# Minibinder against an NAD(P)-binding domain-containing protein from land plants

Target, NAD(P)-binding domain-containing protein (Embryophyta): MLIRPTSPSSMATATRVPLVPSSSSLLPLRQCHEHFLVNCFVTTTTLPEASTLSYLSSFPQNLRIAKKGFRRLSVVNKSAMVDLNPSTVLVTGAAGRTVPLFADWIMLMKAMFGYGFVPLFADWIMLMKAMFGYGFGQIVYRKLKERADQYGARGLVRTVESKEKIGGADDVFVGDIRDADSLVPAIQGIDALIILTSAVPKMKPGFDPSKGGRPEFYFENGAFPEQVDWIGQKNQIDAAKSAGVKQVVLVGSMGGTQPDNPLNNLGNGNILVWKRKAEQYLADSGLPYTIIRAGGLQDKEGGVRELLVGKDDELLQTETRTIARADVAEVCIQALQFEEAKFKALDLASKPEGTGTPTKDFKALFSKITTRF

Starting binder, a 65-residue minibinder: MGFISLEELEREARIIAKFDQIMKEALGEVEAIEKDPKLSEKEKHKAKEKVGAKRIRKSREAINE

Folding the sequences together gives this model.
């Protein structure tokens, strides 16, 4: 028996059992399910033609048709405007999480249950998407791609595997923020940098959810917050300065004014201390910057909640301490458009859905910011 | 995970740990089915389909906790 104990972090190694049953007579079923799986894994740049048309329709302007009245053409052109020299925006941390996990679990399911259980894999894919969603960086990258008339998106991921898992486009670069030289190819020629990189805690093995208690976490050697959230962010800021980048958006976390905040005990990493050090370095850099200190991130729909701006961790004393990843992503991109966001630091959270009025005026939102740090 | 909420991190870890337990249980059930000399190949296939359906149900329950 070649059964292997698996943990979430080691599921890929459990696939050493080689055989999925090969059968050419299953081609119609396999082709149908493989087509579905490819669409689930491909995030933006290799979308089907229908998705391409949907992208164009989100710019409600057919540039070749408007011949009447230049002011009307101008309004339609603004809605669907094609900027021949769009601003180039690099997003670091673009892979985020989750899509690579689907591939590993699909391979394990095939090995355990054979090819005849392929319909059940679609249900697993739907559950995984519902639970994990897209990573934060993938959301920002996709939102930029949806605005191609304004922005040329670039992504930075750590590995070739992560690049392939998010579509493998030529605008996705491989580099490690802890290695300053690895950033150079990605950062040359960009106009703006959005920093979403963070140390990633891992769950200690052996947690049993049926026994109660809380999972424990650790950081891998060389991947502590000091290396990633401080040195890695510093390297990005230095590279941005050397490349003449016009604006840096740094996403941090609320809690940095609280030395005893429980997040600092996570993996004994003092993560908020190192995040705040990088924020100070950015604020002192001379670069135009926007520091966004997000509340607890959630995998919820964006655009349906009122957003709250605060300072000095004051929102942590309220009931409004969380925010959807998609809402933070939108604020990151909107910060690129408004002078009111430059040389500013804000705490960011949201009201529960159904309370208040969903935020749509981001100039007004940024105008509420009272602090540079 | 680009950004940390401790509550979300713990929730995700619990769900992952539950999925690992559900997977281990299903693996044991499939092994027992494969080794059962009383089952025909058609009966083994049907029994494994039930294991798969149970896994999906348990996984949905784990997400909703």
């Amino acid at each position: 028996m070649l059964i292997r104990p698996t943990s979430p972090s080691s599921m890929a190694t459990a696939t050493r059992v080689p055989l999925v049953p090969s059968s050419s007579s299953l081609l119609p079923l396999r082709q149908c399910h493989e087509h579905f799986l490819v669409n689930c894994f491909v995030t933006t740049t290799t979308l089907p033609e229908a998705s391409t048309l949907s992208y164009l329709s989100s710019f409600p302007q057919n540039l070749r048709i408007a011949k009447k009245g230049f002011r009307r053409l101008s309004v339609v052109n603004k809605s669907a405007m094609v900027d021949l020299n769009p601003s180039t925006v690099l997003v670091t941390g673009a892979a985020g999480r989750t899509v690579p996990l689907f591939a590993d679990w699909i391979m394990l399911m095939k090995a355990m249950f054979g090819y005849g259980f392929v319909p059940l894999f679609a249900d697993w894919i739907m559950l995984m998407k519902a639970m994990f969603g897209y990573g934060f960086g993938q959301i920002v990258y996709r939102k930029l791609k949806e605005r191609a008339d304004q922005y040329g998106a670039r992504g930075l991921v750590r590995t070739v595997e992560s690049k392939e898992k998010i579509g493998g486009a030529d605008d996705v670069f491989v580099g490690d923020i802890r290695d300053a030289d690895s950033l150079v190819p990605a950062i040359q020629g960009i106009d703006a940098l959005i920093i979403l990189t963070s140390a990633v805690p891992k769950m200690k093995p052996g947690f049993d959810p049926s026994k109660g208690g809380r999972p424990e976490f650790y950081f891998e050697n060389g991947a502590f917050p000091e290396q990633v959230d401080w040195i890695g962010q510093k390297n990005q800021i230095d590279a941005a300065k050397s490349a003449g980048v016009k604006q840096v958006v740094l996403v941090g976390s609320m809690g940095g004014t609280q030395p005893d905040n429980p997040l600092n005990n996570l993996g004994n990493g003092n993560i908020l201390v190192w995040k705040r050090k990088a924020e100070q370095y950015l604020a002192d850099s001379g670069l135009p910057y926007t520091i966004i200190r997000a509340g607890g991130l959630q995998d919820k729909e964006g655009g349906v909640r009122e957003l709250l701006v605060g300072k000095d961790d004051e929102l942590l004393q309220t009931e409004t301490r969380t925010i959807a990843r998609a809402d933070v992503a939108e604020v990151c991109i909107q910060a690129l458009q408004f002078e009111e966001a430059k040389f500013k630091a804000l705490d960011l959270a949201s009201k529960p859905e159904g309370t208040g009025t969903p935020t749509k005026d981001f100039k007004a939102l940024f105008s509420k910011i009272t602090t540079r740090f | 995970m680009g950004f940390i909420s401790l509550e979300e991190l713990e929730r995700e870890a619990r769900i992952i740990a539950k999925f690992d337990q559900i997977m281990k249980e299903a693996l044991g059930e499939v092994e027992a089915i494969e080794k059962d000399p009383k089952l025909s190949e058609k009966e083994k296939h049907k029994a494994k389909e039930k294991v798969g359906a149970k896994r999906i149900r348990k996984s949905r329950e784990a997400i909703n906790e």

The structures were computed, and so was the direction of each change in binding; no measurement has confirmed either. Whether any of these designs really binds is unknown.

The site on the target is broad and mostly greasy. Its helices offer W105, L108, M109, M112 and F113, then W124, L127, M128, M131 and F132. Loops add P201, M203, F207, P209, P215 and F217, and a further patch holds L263, L266 and L297. Charged residues sit among them, notably R97, D208 and R214.

The binder has a short N-terminal loop and two helices. In the starting model, helix 1 made most of the contacts: L9, I16, F19 and M23 lay against greasy target residues, while E10 and E12 formed salt bridges with R214 and R97. Helix 2 covered F113, W124 and L127. Each variant below was built on the best design so far, and its swaps were kept only if it became the new best.

## 1. R55M

R55 sits on helix 2 of the binder, where its long, charged side chain lay against the target's M109 and W124. The swap put an uncharged, flexible side chain there.

Predicted affinity rose, and R55M was carried forward. M55 kept M109 and exchanged W124 for F113. Elsewhere, binder residue I16 gained P100 and W105, while R60 lost L127. A likely reason is that methionine suits this greasy surface better than a charged side chain does.

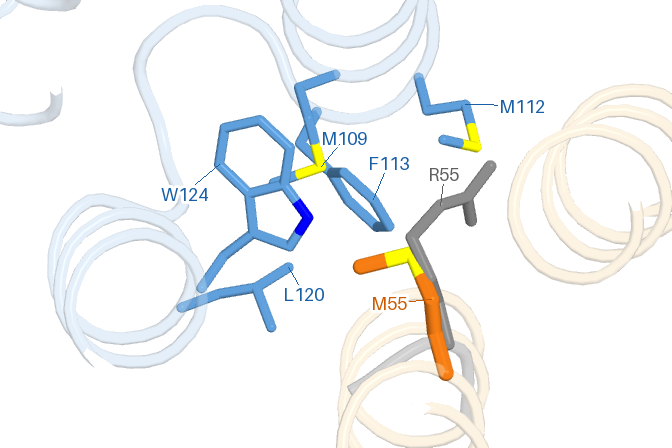
R55M in close-up, with the old side chain gray, the new one orange and the target's M109, M112, F113, L120 and W124 blue. The close-ups each come from a single predicted structure, whose polar contacts are dashed; only those that persist from model to model count as bonds in the text.

## 2. S5E and A13H

S5, in the binder's N-terminal loop, only grazed the target's G296. A13, on helix 1, was a small residue resting against M203, P215 and F217. One swap added a negative charge, the other a larger, polar ring.

This variant was predicted to bind about as well as its parent, so the best design so far stayed as it was. E5 made only light contact with L263 and G296. H13 held on to M203 and F217 but lost P215. With so little gained or lost at either position, a level result is unsurprising.

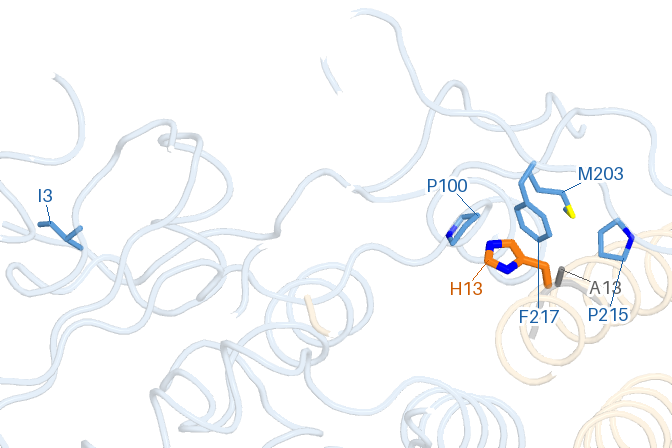
A13H in close-up, with target residues I3, P100, M203, P215 and F217.

## 3. V30R

V30, on helix 1, rested against the target's M112 and F113. This single swap replaced a compact greasy side chain with a long, positively charged one.

It was predicted to weaken binding and was not kept. R30 still touched M112 but lost F113, and the whole pose shifted: I16 gave up P100 and W105, and F3 left L263 for F136 and V251. Charge probably fits poorly beside M112 and F113.

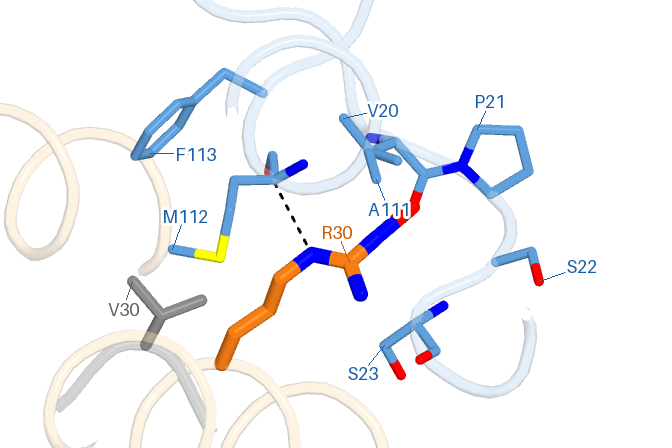
V30R in close-up, with target residues V20, P21, S22, S23, A111, M112 and F113.

## 4. I4Q and L27A

I4, in the N-terminal loop, lay against the target's L297. L27, on helix 1, lay against M112. The first swap exchanged a greasy side chain for a polar one, and the second trimmed a large side chain to a small one.

The pair was predicted to strengthen binding, and both swaps were carried forward. Q4 formed a hydrogen bond to S253 and also touched A294 and L297. A27 kept its contact with M112, and M23 gained W124. The new hydrogen bond may have helped, but the two swaps were never separated, so neither can take the credit.

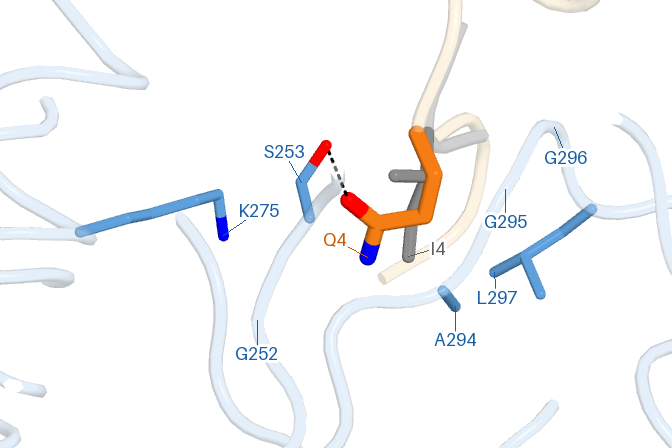
I4Q in close-up, with target residues G252, S253, K275, A294, G295, G296 and L297.

## 5. F3H and Q4Y

F3, in the loop, nestled among the target's P201, L263, L266 and I271, and its backbone was hydrogen-bonded to the backbone of L297. Q4 had its hydrogen bond to S253. The swaps placed two polar aromatic residues side by side.

Predicted affinity held steady, and the best design so far was unchanged. H3 left the greasy cluster and formed a hydrogen bond to R325. Y4 lost the hydrogen bond to S253 but spread over G252, S253, K275, A294 and L297. These gains and losses may have balanced out.

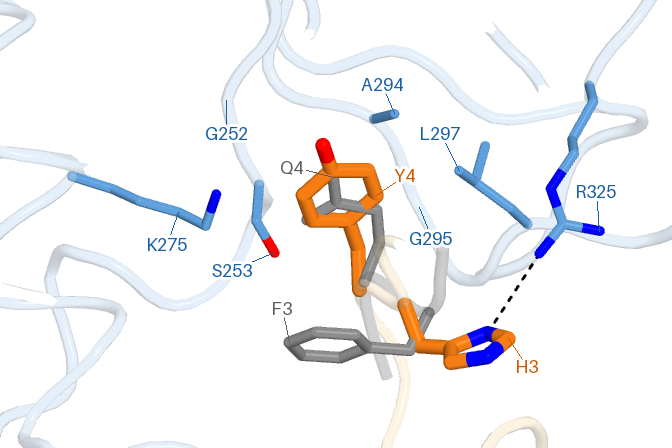
Q4Y and F3H in close-up, with target residues G252, S253, K275, A294, G295, L297 and R325.

## 6. I15T and Q21M

Both residues are on helix 1. I15 touched the target's M131, and Q21 made a hydrogen bond to D208 while resting against P209. I15T brought in a smaller, more polar side chain; Q21M removed the hydrogen-bonding group.

No real change in binding was predicted, and neither swap was kept. T15 still reached M131, and M21 still rested against P209, though the hydrogen bond to D208 was gone. Its loss evidently cost little in the prediction, at least alongside I15T.

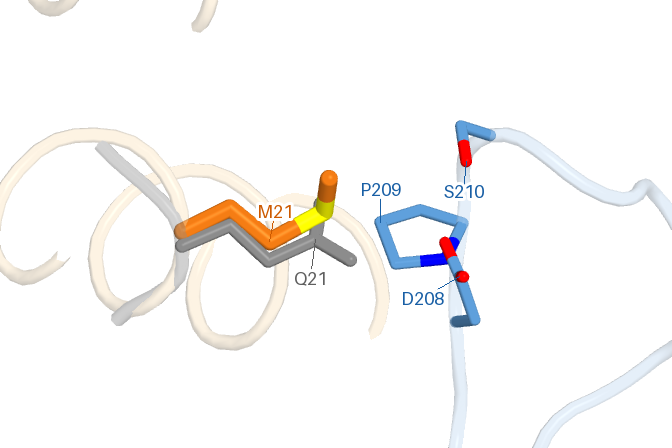
Q21M in close-up, with target residues D208, P209 and S210.

## 7. Q21R and D36N

Q21 again started with its hydrogen bond to D208 and its contact with P209. This time it became arginine, whose positive charge could in principle pair with D208. D36, in the loop between the binder's helices, had no steady contact with the target, and D36N removed its charge.

Predicted affinity was again much the same, so the best design so far stood. R21 only brushed D208 and S210 and formed no salt bridge. N36 remained clear of the target. Opposite charges close by were not enough to produce a firm contact.

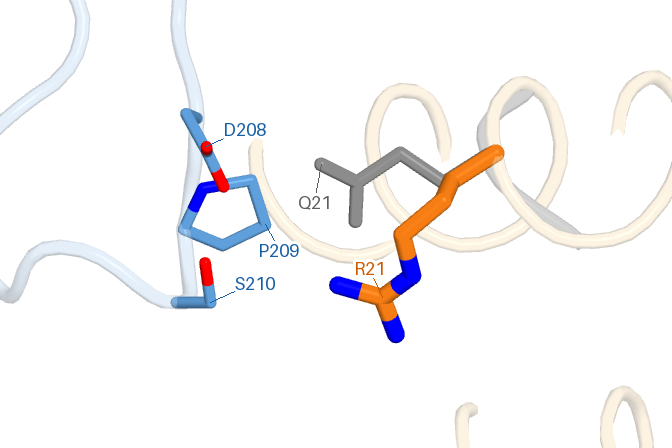
Q21R in close-up, with target residues D208, P209 and S210.

## 8. Q4L and D20G

Q4 held its hydrogen bond to S253 and touched A294 and L297. D20, on helix 1, made a hydrogen bond to W105 and lay against L101 and W105. Q4L restored a greasy residue in the loop, while D20G removed a side chain altogether.

The variant was predicted to bind less well and was dropped. L4 touched S253 and L297 without a hydrogen bond, and G20 had little more than a glancing contact with W105. Two hydrogen bonds vanished together, which probably contributed, but the share of each swap is unknown.

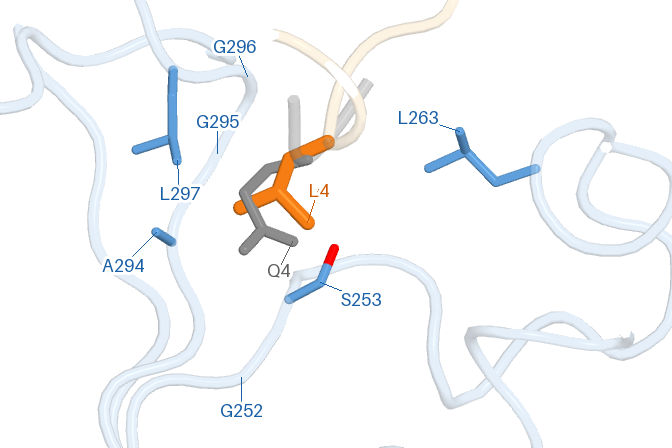
Q4L in close-up, with target residues G252, S253, L263, A294, G295, G296 and L297.

## 9. M1F and M55S

M1, at the start of the loop, touched the target's F136, L196, S198 and V251. M55, on helix 2, lay against M109 and F113. M1F introduced a bulky aromatic ring, and M55S a short polar side chain.

Predicted affinity fell, and the best design so far was retained. F1 touched only V200, and S55 had no steady contact at all. F19 also lost M131 and F132, and H45 lost its hydrogen bond to the backbone of G116. Serine is probably too short and polar to replace methionine here, though M1F may share the blame.

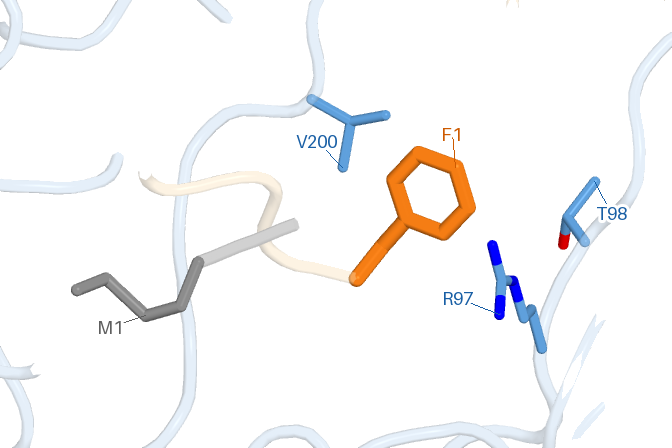
M1F in close-up, with the old binder laid onto the new pose and target residues R97, T98 and V200.

## 10. F3Y

F3 still sat among P201, L263, L266 and I271, with its backbone bonded to that of L297. This lone swap kept the aromatic ring and added a hydroxyl group.

The prediction barely moved, and F3 stayed. Y3 kept the backbone hydrogen bond to L297 but lost its steady side-chain contacts. The contacts alone don't explain why that loss came without a penalty.

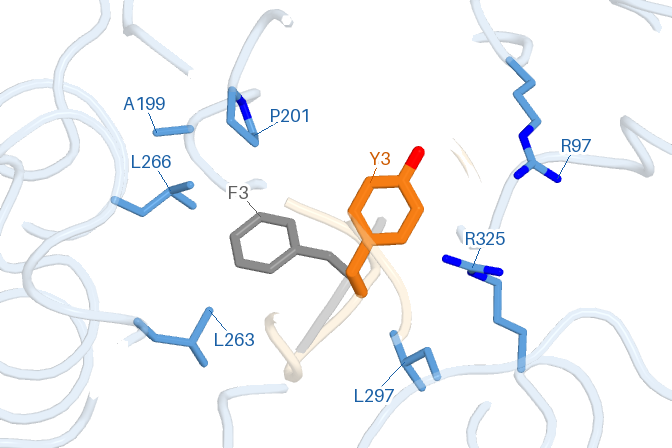
F3Y in close-up, with target residues R97, A199, P201, L263, L266, L297 and R325.

## 11. D20E and E49I

D20 had its hydrogen bond to W105 and its contact with L101. E49, on helix 2, lay against the target's F117. D20E kept the charge on a longer side chain; E49I exchanged a charge for a greasy side chain.

Binding was predicted to weaken greatly, and neither swap was kept. E20 just grazed W105, without the hydrogen bond, while I49 still touched F117. The pose shifted, costing H45 its hydrogen bond to the backbone of G116 and I56 its contact with L120. The extra length of glutamate may not suit the spot beside W105, but E49I came with it and cannot be ruled out.

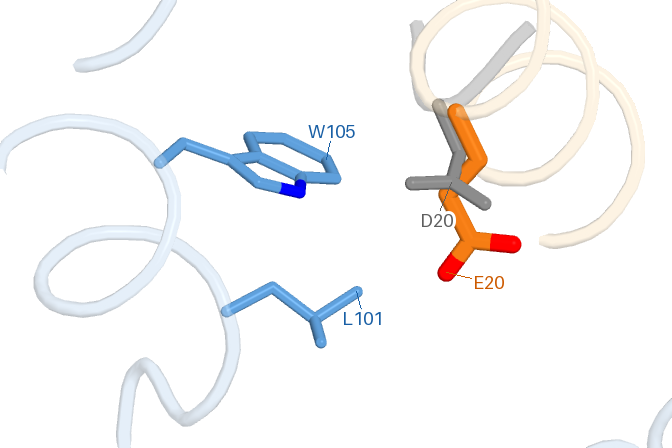
D20E in close-up, with target residues L101 and W105.

## 12. G2Y and S5M

G2, in the loop, made a hydrogen bond to R325 through its backbone. S5 had only light contact with L263 and G296. Both swaps put large side chains where there had been little or none.

This pair was predicted to weaken binding, leaving the best design so far in place. M5 did gain contacts with M254, L263, G295 and G296. Y2, however, only skimmed P262, the hydrogen bond to R325 was lost, and F3 and L6 shifted their contacts. The added bulk may have disturbed the loop, and extra greasy contact at M5 did not make up for it.

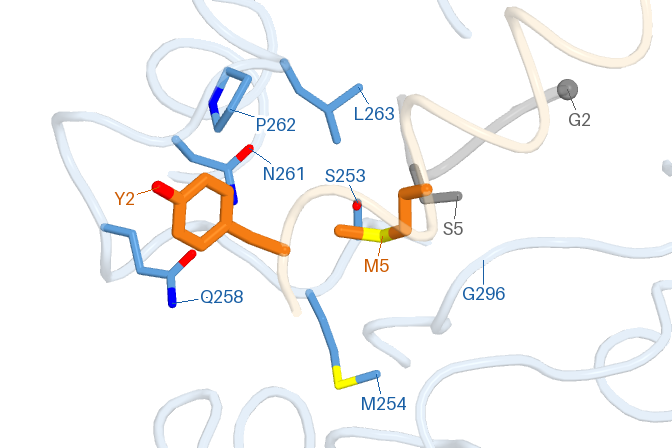
S5M and G2Y in close-up, with target residues S253, M254, Q258, N261, P262, L263 and G296.

## 13. A26F and K48M

A26, on helix 1, fitted against the target's M112. K48, on helix 2, made a side-chain hydrogen bond to the backbone of M112 and lay against F113 and F117. A26F added a large ring, and K48M removed a charge while keeping a long side chain.

Predicted affinity dropped, and both swaps were discarded. F26 made only slight contact with L108, and M48 moved to Y115, without the hydrogen bond. The pose shifted, and I16 lost W105 and F132. Crowding by F26 and the lost hydrogen bond are both plausible causes.

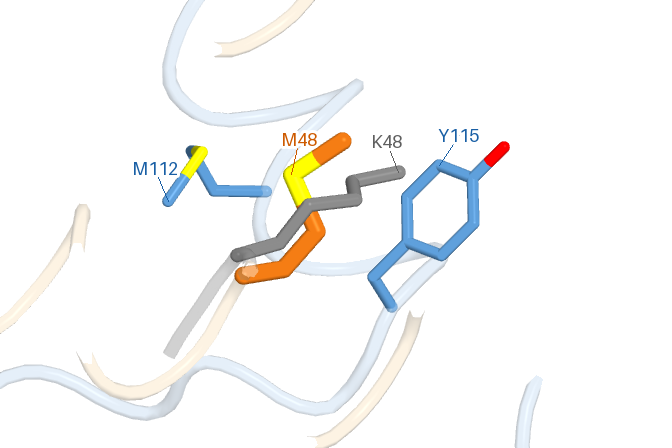
K48M in close-up, with the old binder laid onto the new pose and target residues M112 and Y115.

## 14. A53K and S59Q

Both residues are on helix 2. A53 scarcely met the target's L120, and S59 rested against L127. A53K added a long, charged side chain, and S59Q a longer polar one.

The pair was predicted to strengthen binding and became the new best design. Q59 formed a hydrogen bond to W124, while K53 had no more contact with L120 than A53 had. M55 lost F113 but kept M109. The hydrogen bond is the clearest gain, though the effect of A53K was not isolated.

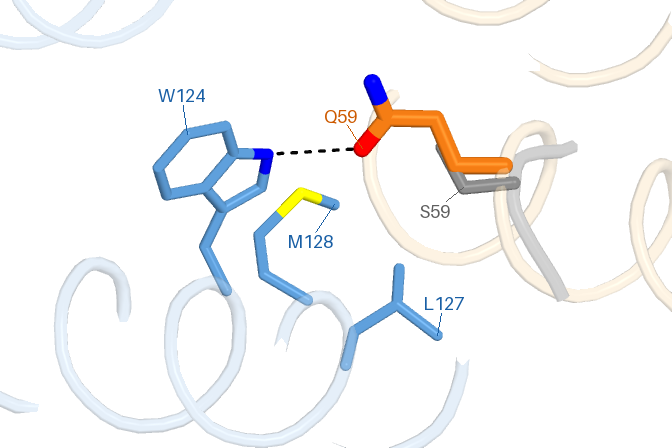
S59Q in close-up, with target residues W124, L127 and M128.

## The final design

The last variant was the best overall. It carried I4Q, L27A, A53K, R55M and S59Q, and its predicted affinity was far higher than that of the starting binder.

Final binder: MGFQSLEELEREARIIAKFDQIMKEAAGEVEAIEKDPKLSEKEKHKAKEKVGKKMIRKQREAINE

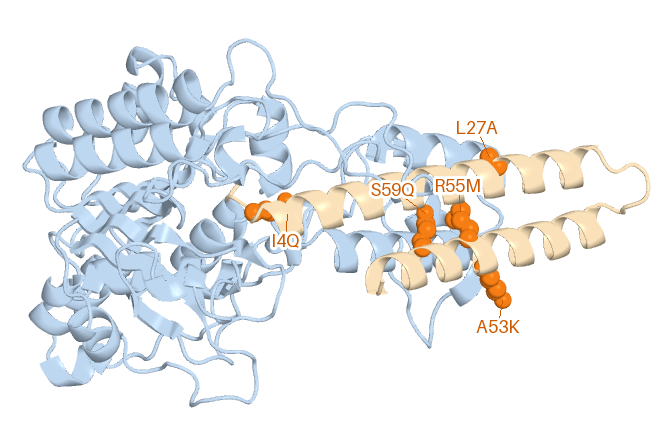
The whole final complex, with the target pale blue, the binder pale orange and the side chains that differ from the start shown as orange spheres.

## What this target wants from a binder

The predictions favor a greasy core on helix 1. In the final model, L9 met P201, F217 and L266; I16 and F19 covered W105 and F132; and M23 reached L108, M109 and W124. None of these four was varied. V30, beside M112 and F113, should stay uncharged, since V30R lost on its own. Small residues fit at 26 and 27, although both were tested only in pairs.

On helix 2, position 55 favors methionine over arginine, and serine also looked poor there, though M1F accompanied it. Glutamine at 59 is promising for its hydrogen bond to W124. K48 is best kept for its hydrogen bond to the backbone of M112, with the caution that K48M was tested only with A26F.

Polar contacts seem to matter where they are well placed. D20 is worth keeping beside W105: both variants that replaced it lost, though each carried a second swap. E10 and E12 pair sensibly with R214 and R97, but were never tested. By contrast, the hydrogen bond from Q21 to D208 looks dispensable.

The N-terminal loop gave mixed signals. Position 3 tolerated histidine and tyrosine, and position 4 accepted glutamine or tyrosine. Bulk at 2 and 5 together is best avoided. Across the site, the things to avoid are charge against the greasy helices and swaps that shift the pose: all three variants in which it shifted were predicted to bind less well.